Researcher: The target is the 4-vinyl reductase 4VR domain-containing protein from a Candidatus Lokiarchaeota archaeon.

Target sequence: MSDTKALGKSINSIIEAFTSDKLAEDLIEESFGSEIQPNEYYPVDAFLGALEKIEKEYGELVLKSVGKNVMKHAAWPSNINDLESVLKSIDQAYQMNHQPSDPSVIGSYKFEKIDDDSYTITADNPYPCQFDLGLIEGAAKSFDKAARIDHKEGLCRKRGDNKCVYEIETIKL

Starting minibinder: NSSSSSSELALSVISKFSSVIRALASFLRAVEEFEEAEDDDDGDEVDEDGRTAKERLEMNATMLMAAIDDFGDAIIVFLAS

This is the structural model for those sequences.
Amino acid sequence: MSDTKALGKSINSIIEAFTSDKLAEDLIEESFGSEIQPNEYYPVDAFLGALEKIEKEYGELVLKSVGKNVMKHAAWPSNINDLESVLKSIDQAYQMNHQPSDPSVIGSYKFEKIDDDSYTITADNPYPCQFDLGLIEGAAKSFDKAARIDHKEGLCRKRGDNKCVYEIETIKL
Amino acid sequence: NSSSSSSELALSVISKFSSVIRALASFLRAVEEFEEAEDDDDGDEVDEDGRTAKERLEMNATMLMAAIDDFGDAIIVFLAS
Repeated sequence: MSDTKALGKSINSIIEAFTSDKLAEDLIEESFGSEIQPNEYYPVDAFLGALEKIEKEYGELVLKSVGKNVMKHAAWPSNINDLESVLKSIDQAYQMNHQPSDPSVIGSYKFEKIDDDSYTITADNPYPCQFDLGLIEGAAKSFDKAARIDHKEGLCRKRGDNKCVYEIETIKL
Repeated sequence: NSSSSSSELALSVISKFSSVIRALASFLRAVEEFEEAEDDDDGDEVDEDGRTAKERLEMNATMLMAAIDDFGDAIIVFLAS
């Protein structure tokens, strides 16, 4: 969406993925033309371009690290304090970190509980799958858990579907 | 029986270990290139993508660390299963 924007705090996770200030500065300059202020909004298309460049130049695993860093730096209210509540709240946090805050425009991360420690998340937004895997794994890691994620076969945006479905089993460490 | 799930986790661990080994080899080559560029006072030379030897070393370090982290997470899931 050409007019949609993302919060700079979410974009700054790109910086956290690199071991070099120089490489992070270069990527930010190429993608946004300026430094990123945490409380300002920037075009989603520029952010997606930065993520695509990370994937092409550094590989999928570095892109997944970016997703983990987004979760590492996410600020949750004190009443959202366990893994299930965080996974349930990803969609609201997604909406709050984008402008307009409207799922018909920016998509969503729809949560469903299947059983204790078993969930699905459905992503019909423009963000890449490895980034999503990083978000879920990072959330689990923040609560001393591991996430076993099955990217549901037959439903994947990389294959031309309009959404991805992640089946998640959480494991207490 | 549930053995297929354990087999899938074990294959994931093995695959991710292989990725670490490949990333390590690439990193060590980048170290060699960086040391040669420093010895030859060629640190400002760039490759066809516009990157110096130091920048390529830093990129390879980033990729190796991501592979190690991913491998470690796979081990934890496997052992907890």

Modeller: All structures and outcomes here are predictions from a structural model, plausible but unmeasured.

Researcher: The first trial is E58P+M59F+M65K. In the binder's second helix, Glu58 grazes target Ser20 and Leu23, Met59 rests against target Leu23 and Tyr58, and Met65 has no steady partner. What happens?

Modeller: It ranks far worse than the starting design, our reference, and the model cannot place it confidently. Proline may disrupt the helix, though any of the mutations could contribute.

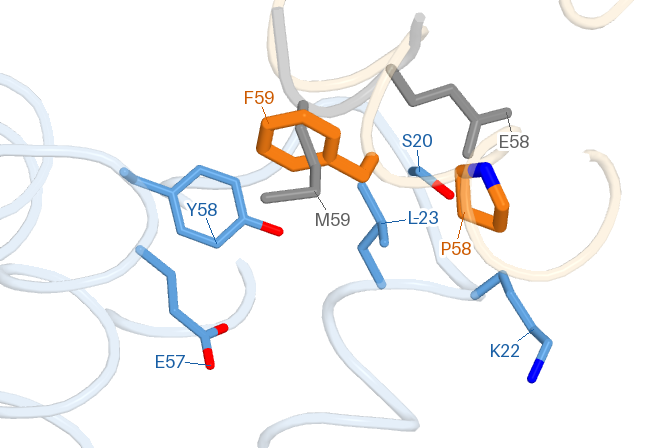
M59F and E58P overlaid on the earlier pose near target Leu23 and Tyr58, with old side chains gray, new ones orange and target residues blue. In every panel, a dashed line is a polar contact in that particular model; a bond that most other predictions lack is treated as absent in the text.

Researcher: What about E58K+D70L+A80V? Binder Asp70 touches target Leu61 and forms a salt bridge with Lys64, close to the like-charged Glu137. Binder Ala80 meets target Ile171.

Modeller: Predicted binding is much weaker, with no reliable pose. Leucine cannot offer target Lys64 a polar partner, which might matter, but the charge reversal at binder position 58 is also a suspect.

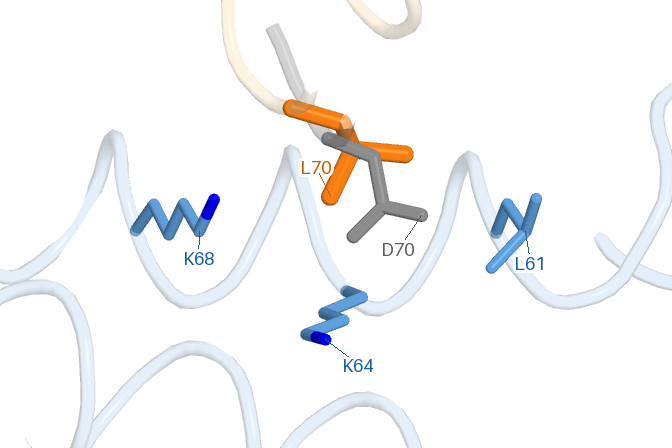
D70L beside target Leu61, Lys64 and Lys68.

Researcher: And A66G+V77L? Binder Ala66 sits against target Leu61 and Val62, and binder Val77 against target Arg148.

Modeller: The pair is predicted to be very harmful, and the docking becomes uncertain. Glycine removes a methyl group from a hydrophobic contact and tends to loosen helices, which could be responsible.

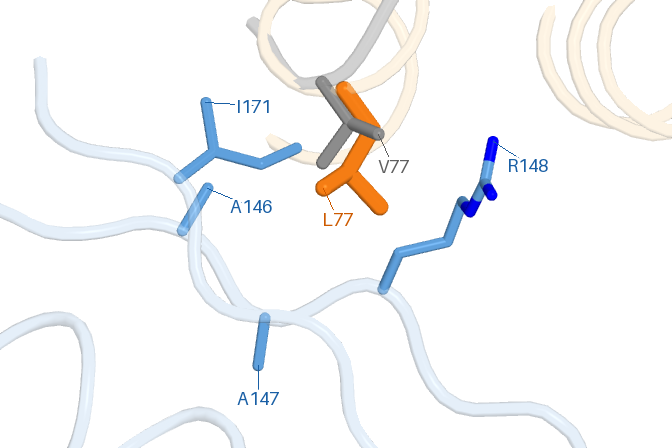
V77L overlaid on the earlier pose near target Ala146, Arg148 and Ile171.

Researcher: M59S+A80W changes the binder residues lying on target Leu23 and Tyr58 and on target Ile171, respectively. How does it fare?

Modeller: It is far inferior by the score and finds no convincing position. Serine may be too small and polar to cover its patch, or tryptophan too bulky near the binder's end.

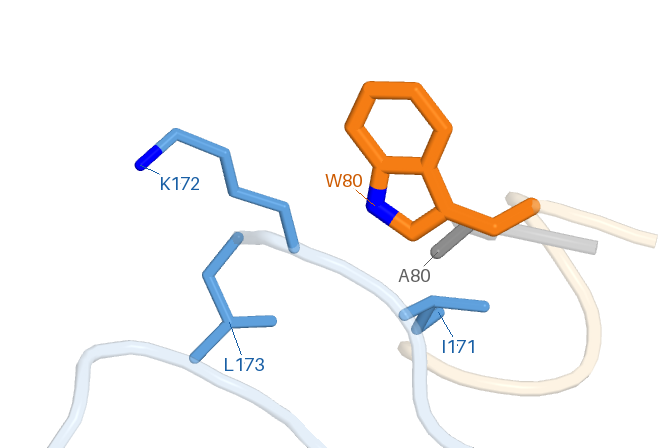
A80W beside target Ile171, Lys172 and Leu173.

Researcher: Take D69E+D73P. Both binder aspartates form salt bridges with target Lys68 and Lys141, and Asp73 also lies near target Glu137.

Modeller: Predicted affinity is far lower, without a dependable complex. Glutamate preserves the charge, so I suspect the proline, which removes an acid and probably bends the helix.

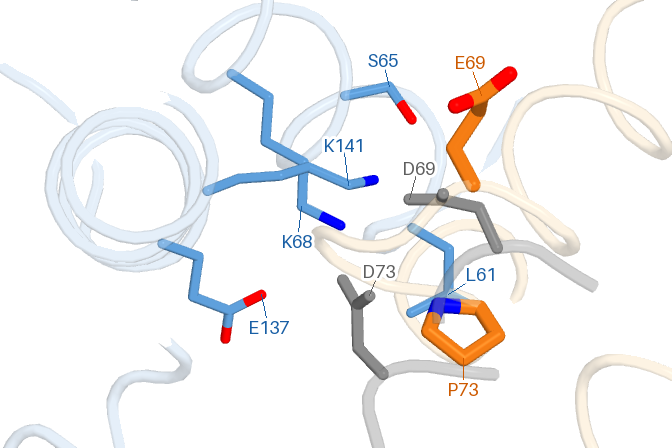
D73P and D69E overlaid on the earlier pose near target Lys68, Glu137 and Lys141.

Researcher: What of T62R+D69Q? Binder Thr62 hydrogen-bonds to target Thr19 and touches Val62, while binder Asp69 pairs with those target lysines.

Modeller: This ranks much worse and yields no trustworthy pose. Arginine may crowd the threonine's site, and glutamine gives up a charge attraction. The starting design remains the reference.

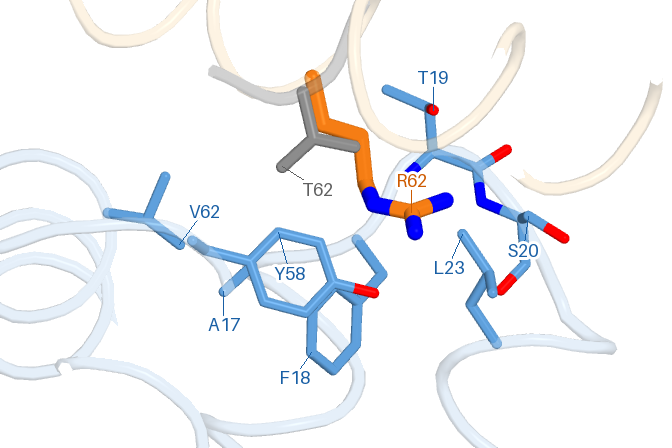
T62R overlaid on the earlier pose near target Phe18, Thr19 and Val62.

Researcher: Next is L9Y+T62H+I76L. Leu9, in the binder's first helix, leans on target Arg148, Thr62 bonds to target Thr19, and binder Ile76 contacts target Leu173.

Modeller: The set is predicted to be harmless but no help, so it is not kept. Binder Tyr9 and Leu76 retain the old partners, while His62 only brushes target Phe18, Thr19 and Val62. Binder Ser5 and Val77 lose target Arg148. The threonine's hydrogen bond appears dispensable in this combination.

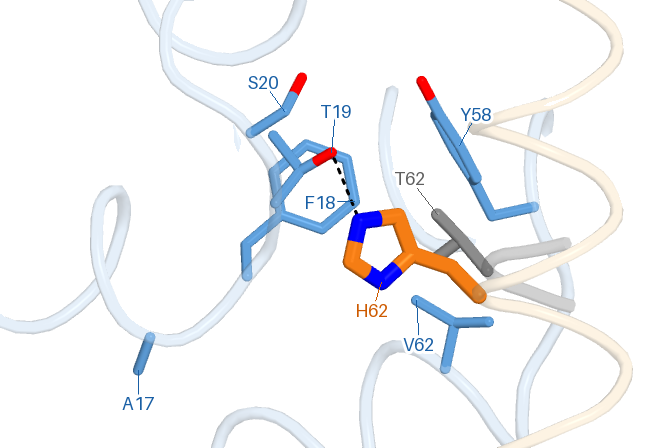
T62H beside target Phe18, Thr19 and Val62.

Researcher: How about F17Y+D70N? Binder Phe17 has no steady target contact, and Asp70 has its salt bridge to target Lys64, with Leu61 and Glu137 nearby.

Modeller: Predicted binding is stronger, and this becomes the reference. Binder Asn70 stays against target Leu61 and hydrogen-bonds to Lys64, without the repulsion from Glu137. A neutral amide plausibly suits this mixture of charges, keeping a polar link that leucine could not. Binder Tyr17 still makes no steady contact, although an indirect contribution is possible.

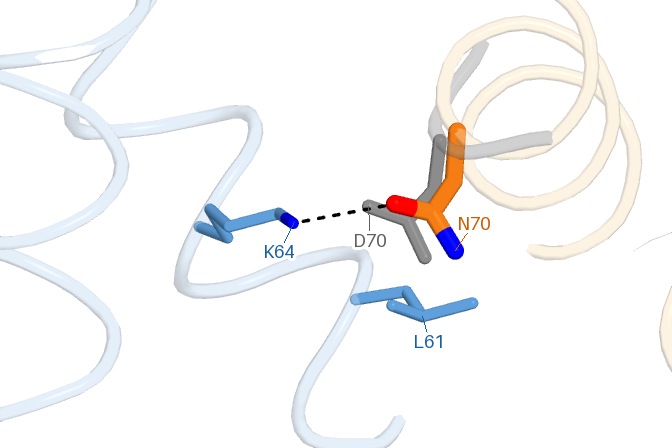
D70N beside target Leu61 and Lys64.

Researcher: Then S12D+I76E? Binder Ser12 has no regular partner, and Ile76 lies against target Leu173.

Modeller: It is superior by the score, so both mutations carry forward. Binder Glu76 forms a salt bridge with target Lys141, which binder Asp69 releases, and binder Ala80 now touches target Leu173. Binder Asp12 stays clear of the target, making position 76 the likelier source of the gain.

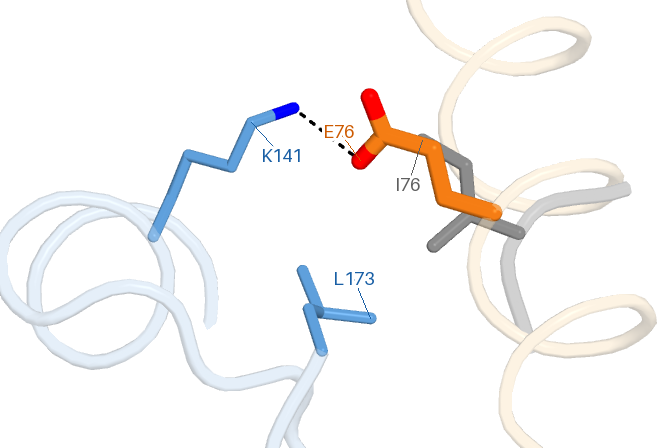
I76E beside target Lys141 and Leu173.

Researcher: N1S+D12S changes the binder's first residue and restores serine at position 12. Neither old residue steadily touches the target. Does it matter?

Modeller: It ranks about the same, and the reference stands. Neither serine gains a contact. Since Asp12 can go without evident cost, this supports I76E as the useful part of the previous trial.

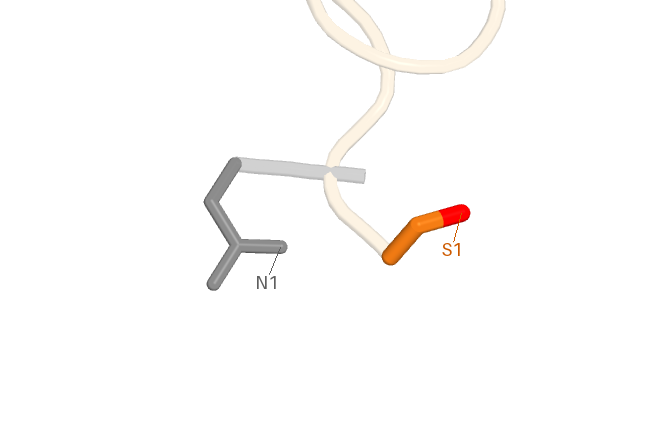
N1S with the old binder overlaid on the new pose, and no target residue near enough to draw.

Researcher: What does E58S+E76D do? In the reference, binder Glu58 touches and hydrogen-bonds to target Ser20, and Glu76 pairs with target Lys141.

Modeller: Predicted affinity is lower. Binder Ser58 just skims target Leu23, and Asp76 just skims target Leu173, while Lys141 returns to binder Asp69. Both replacements seem too short to reach the former partners, but I cannot divide the loss between them.

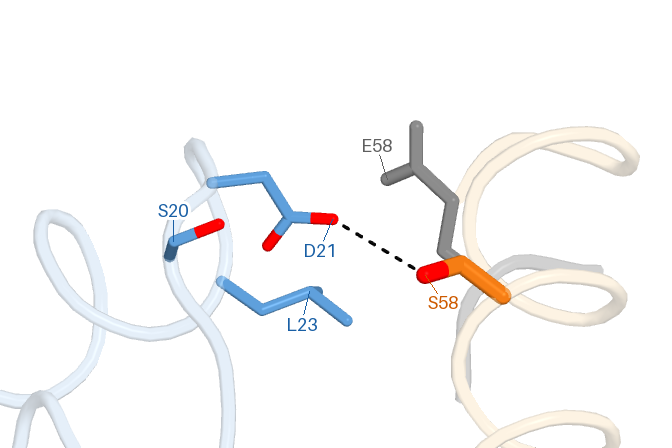
E58S beside target Ser20, Asp21 and Leu23.

Researcher: And M63Q+E76F? Binder Met63 nestles against target Tyr58 and Val62, and Glu76 has its bridge to target Lys141.

Modeller: That is predicted to be strongly harmful. Binder Gln63 keeps both neighbours and adds a hydrogen bond to the backbone of target Tyr58, while Phe76 trades the salt bridge for contact with target Leu173. Partly burying a polar amide may cost more than its bond repays, and the aromatic ring may be a poor fit too.

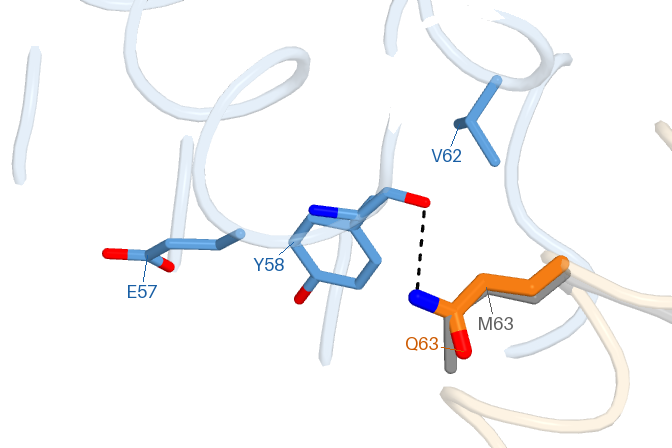
M63Q beside target Glu57, Tyr58 and Val62.

Researcher: Consider S5L+E55K+M65R. Binder Ser5 and Met65 currently lack steady contacts. Binder Glu55 touches target Leu23 and pairs with Lys22, but sits near the like-charged Asp26.

Modeller: It ranks better and becomes the reference. Binder Leu5 settles against target Arg148, which also gains a salt bridge from binder Glu8. Binder Lys55 keeps target Leu23, shedding both the Lys22 bridge and the Asp26 repulsion. Binder Arg65 touches target Thr19 and hydrogen-bonds to the backbone of Glu16 and Phe18. Arginine is well suited to reaching backbone carbonyls, but any of these changes could supply the gain.

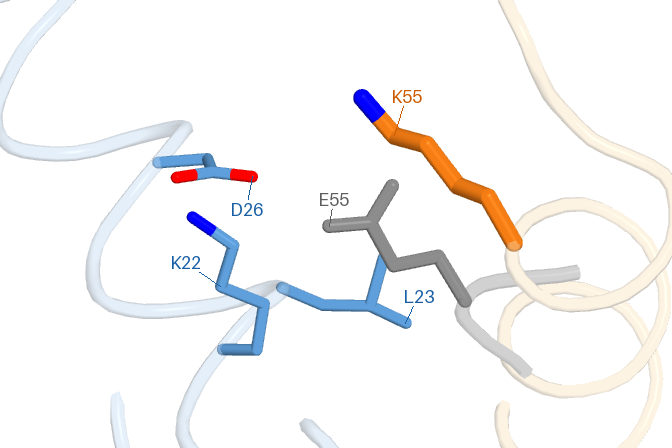
E55K beside target Lys22, Leu23 and Asp26.

Researcher: What about R65Q+A66L? Binder Arg65 makes those backbone bonds, and Ala66 sits on target Leu61 and Val62.

Modeller: It is inferior by the score. Binder Gln65 keeps target Thr19 but loses the backbone bonds. Binder Leu66 retains its neighbours and also reaches target Ser65, while binder Glu8 loses its salt bridge. The missing bonds could explain the drop, as could leucine's bulk in a space that suits alanine.

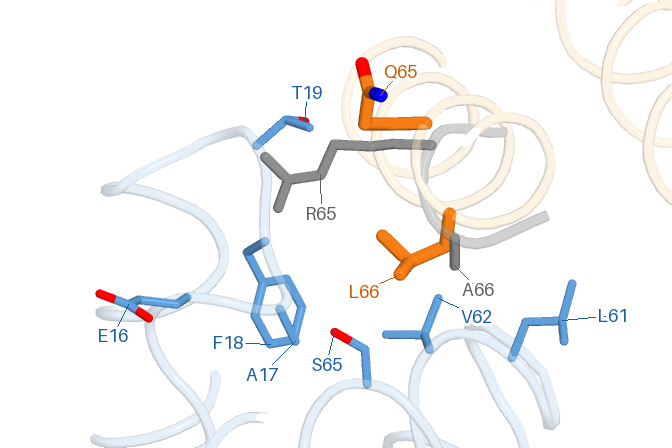
A66L and R65Q beside target Glu16, Phe18, Thr19, Leu61 and Val62.

Researcher: Now E8G+E76Q. Binder Glu8 pairs with target Arg148, and Glu76 with target Lys141. What is the result?

Modeller: Predicted binding is essentially unchanged, so the reference stays. Binder Gly8 has no steady contact, and Gln76 only grazes target Leu173. Neither salt bridge seems essential here, and the lost repulsion between binder Lys16 and target Lys64 may compensate. Position 76 may therefore favor a long polar side chain more than a charge.

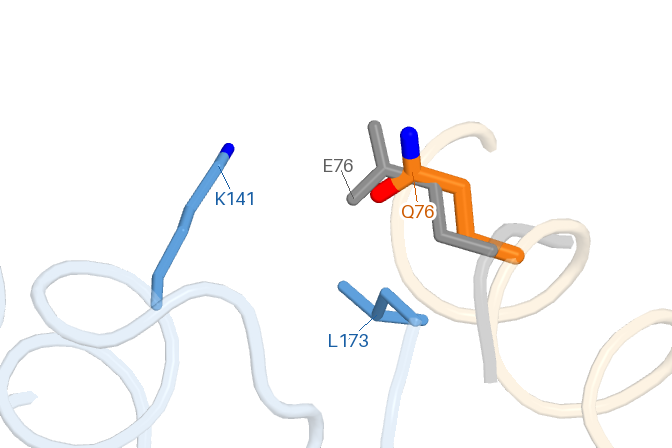
E76Q beside target Lys141 and Leu173.

Researcher: And A61H+T62L+D73R? Binder Ala61 brushes target Thr19. Binder Thr62 now hydrogen-bonds to Thr19 through side chain and backbone, and touches target Phe18, Tyr58 and Val62. Binder Asp73 bridges target Lys68 and Lys141, near Glu137.

Modeller: Predicted affinity is much lower. Binder His61 has no steady partner, Leu62 keeps the hydrophobic contacts without the hydrogen bonds, and Arg65 loses its backbone bonds. Binder Arg73 pairs with target Glu137 but faces the positive Lys68. Since histidine was tolerated at position 62, the lost Thr19 bonds may not be the whole explanation, and the charge reversal could contribute.

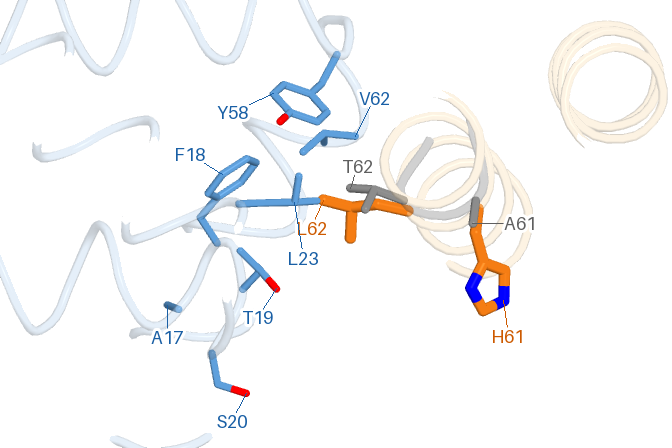
T62L and A61H beside target Phe18, Thr19, Tyr58 and Val62.

Researcher: Which design is best overall?

Modeller: The one carrying S5L+S12D+F17Y+E55K+M65R+D70N+I76E. It ranks far better than the start and has a confidently predicted interface.

Final sequence: NSSSLSSELALDVISKYSSVIRALASFLRAVEEFEEAEDDDDGDEVDEDGRTAKKRLEMNATMLRAAIDNFGDAIEVFLAS

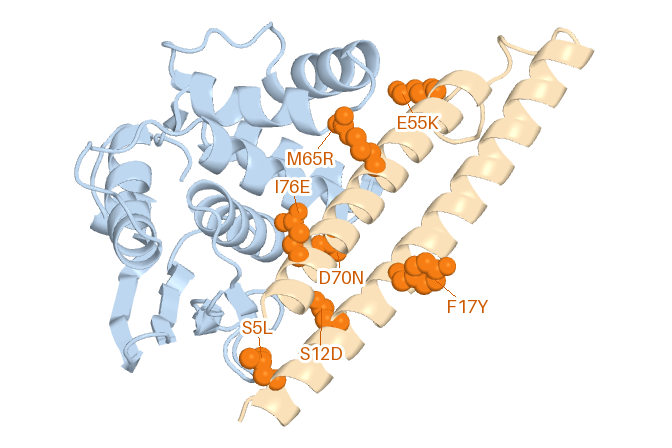
The final complex, with the target pale blue, the binder pale orange and side chains that differ from the start as orange spheres.

Researcher: So what does this target want from a binder?

Modeller: The predictions favor an interface carried mainly by the second helix. Binder Met59, Met63 and the small Ala66 cover the hydrophobic patch of target Leu23, Tyr58, Leu61 and Val62. Beside it, binder Glu58, Thr62 and Arg65 offer hydrogen bonds to the target stretch from Glu16 to Ser20.

Toward target Lys64, Lys68 and Lys141, they favor a neutral amide at binder position 70, an acid at 73 and a long polar residue at 76. Binder Leu5 and Leu9 add nonpolar contact with target Arg148.

They disfavor proline or glycine within the second helix, polar replacements for methionines 59 and 63, extra bulk at 66 or 80, shorter side chains at 58 and 76, and a positive charge at 73. Because the mutations came in groups, each of these preferences remains an inference.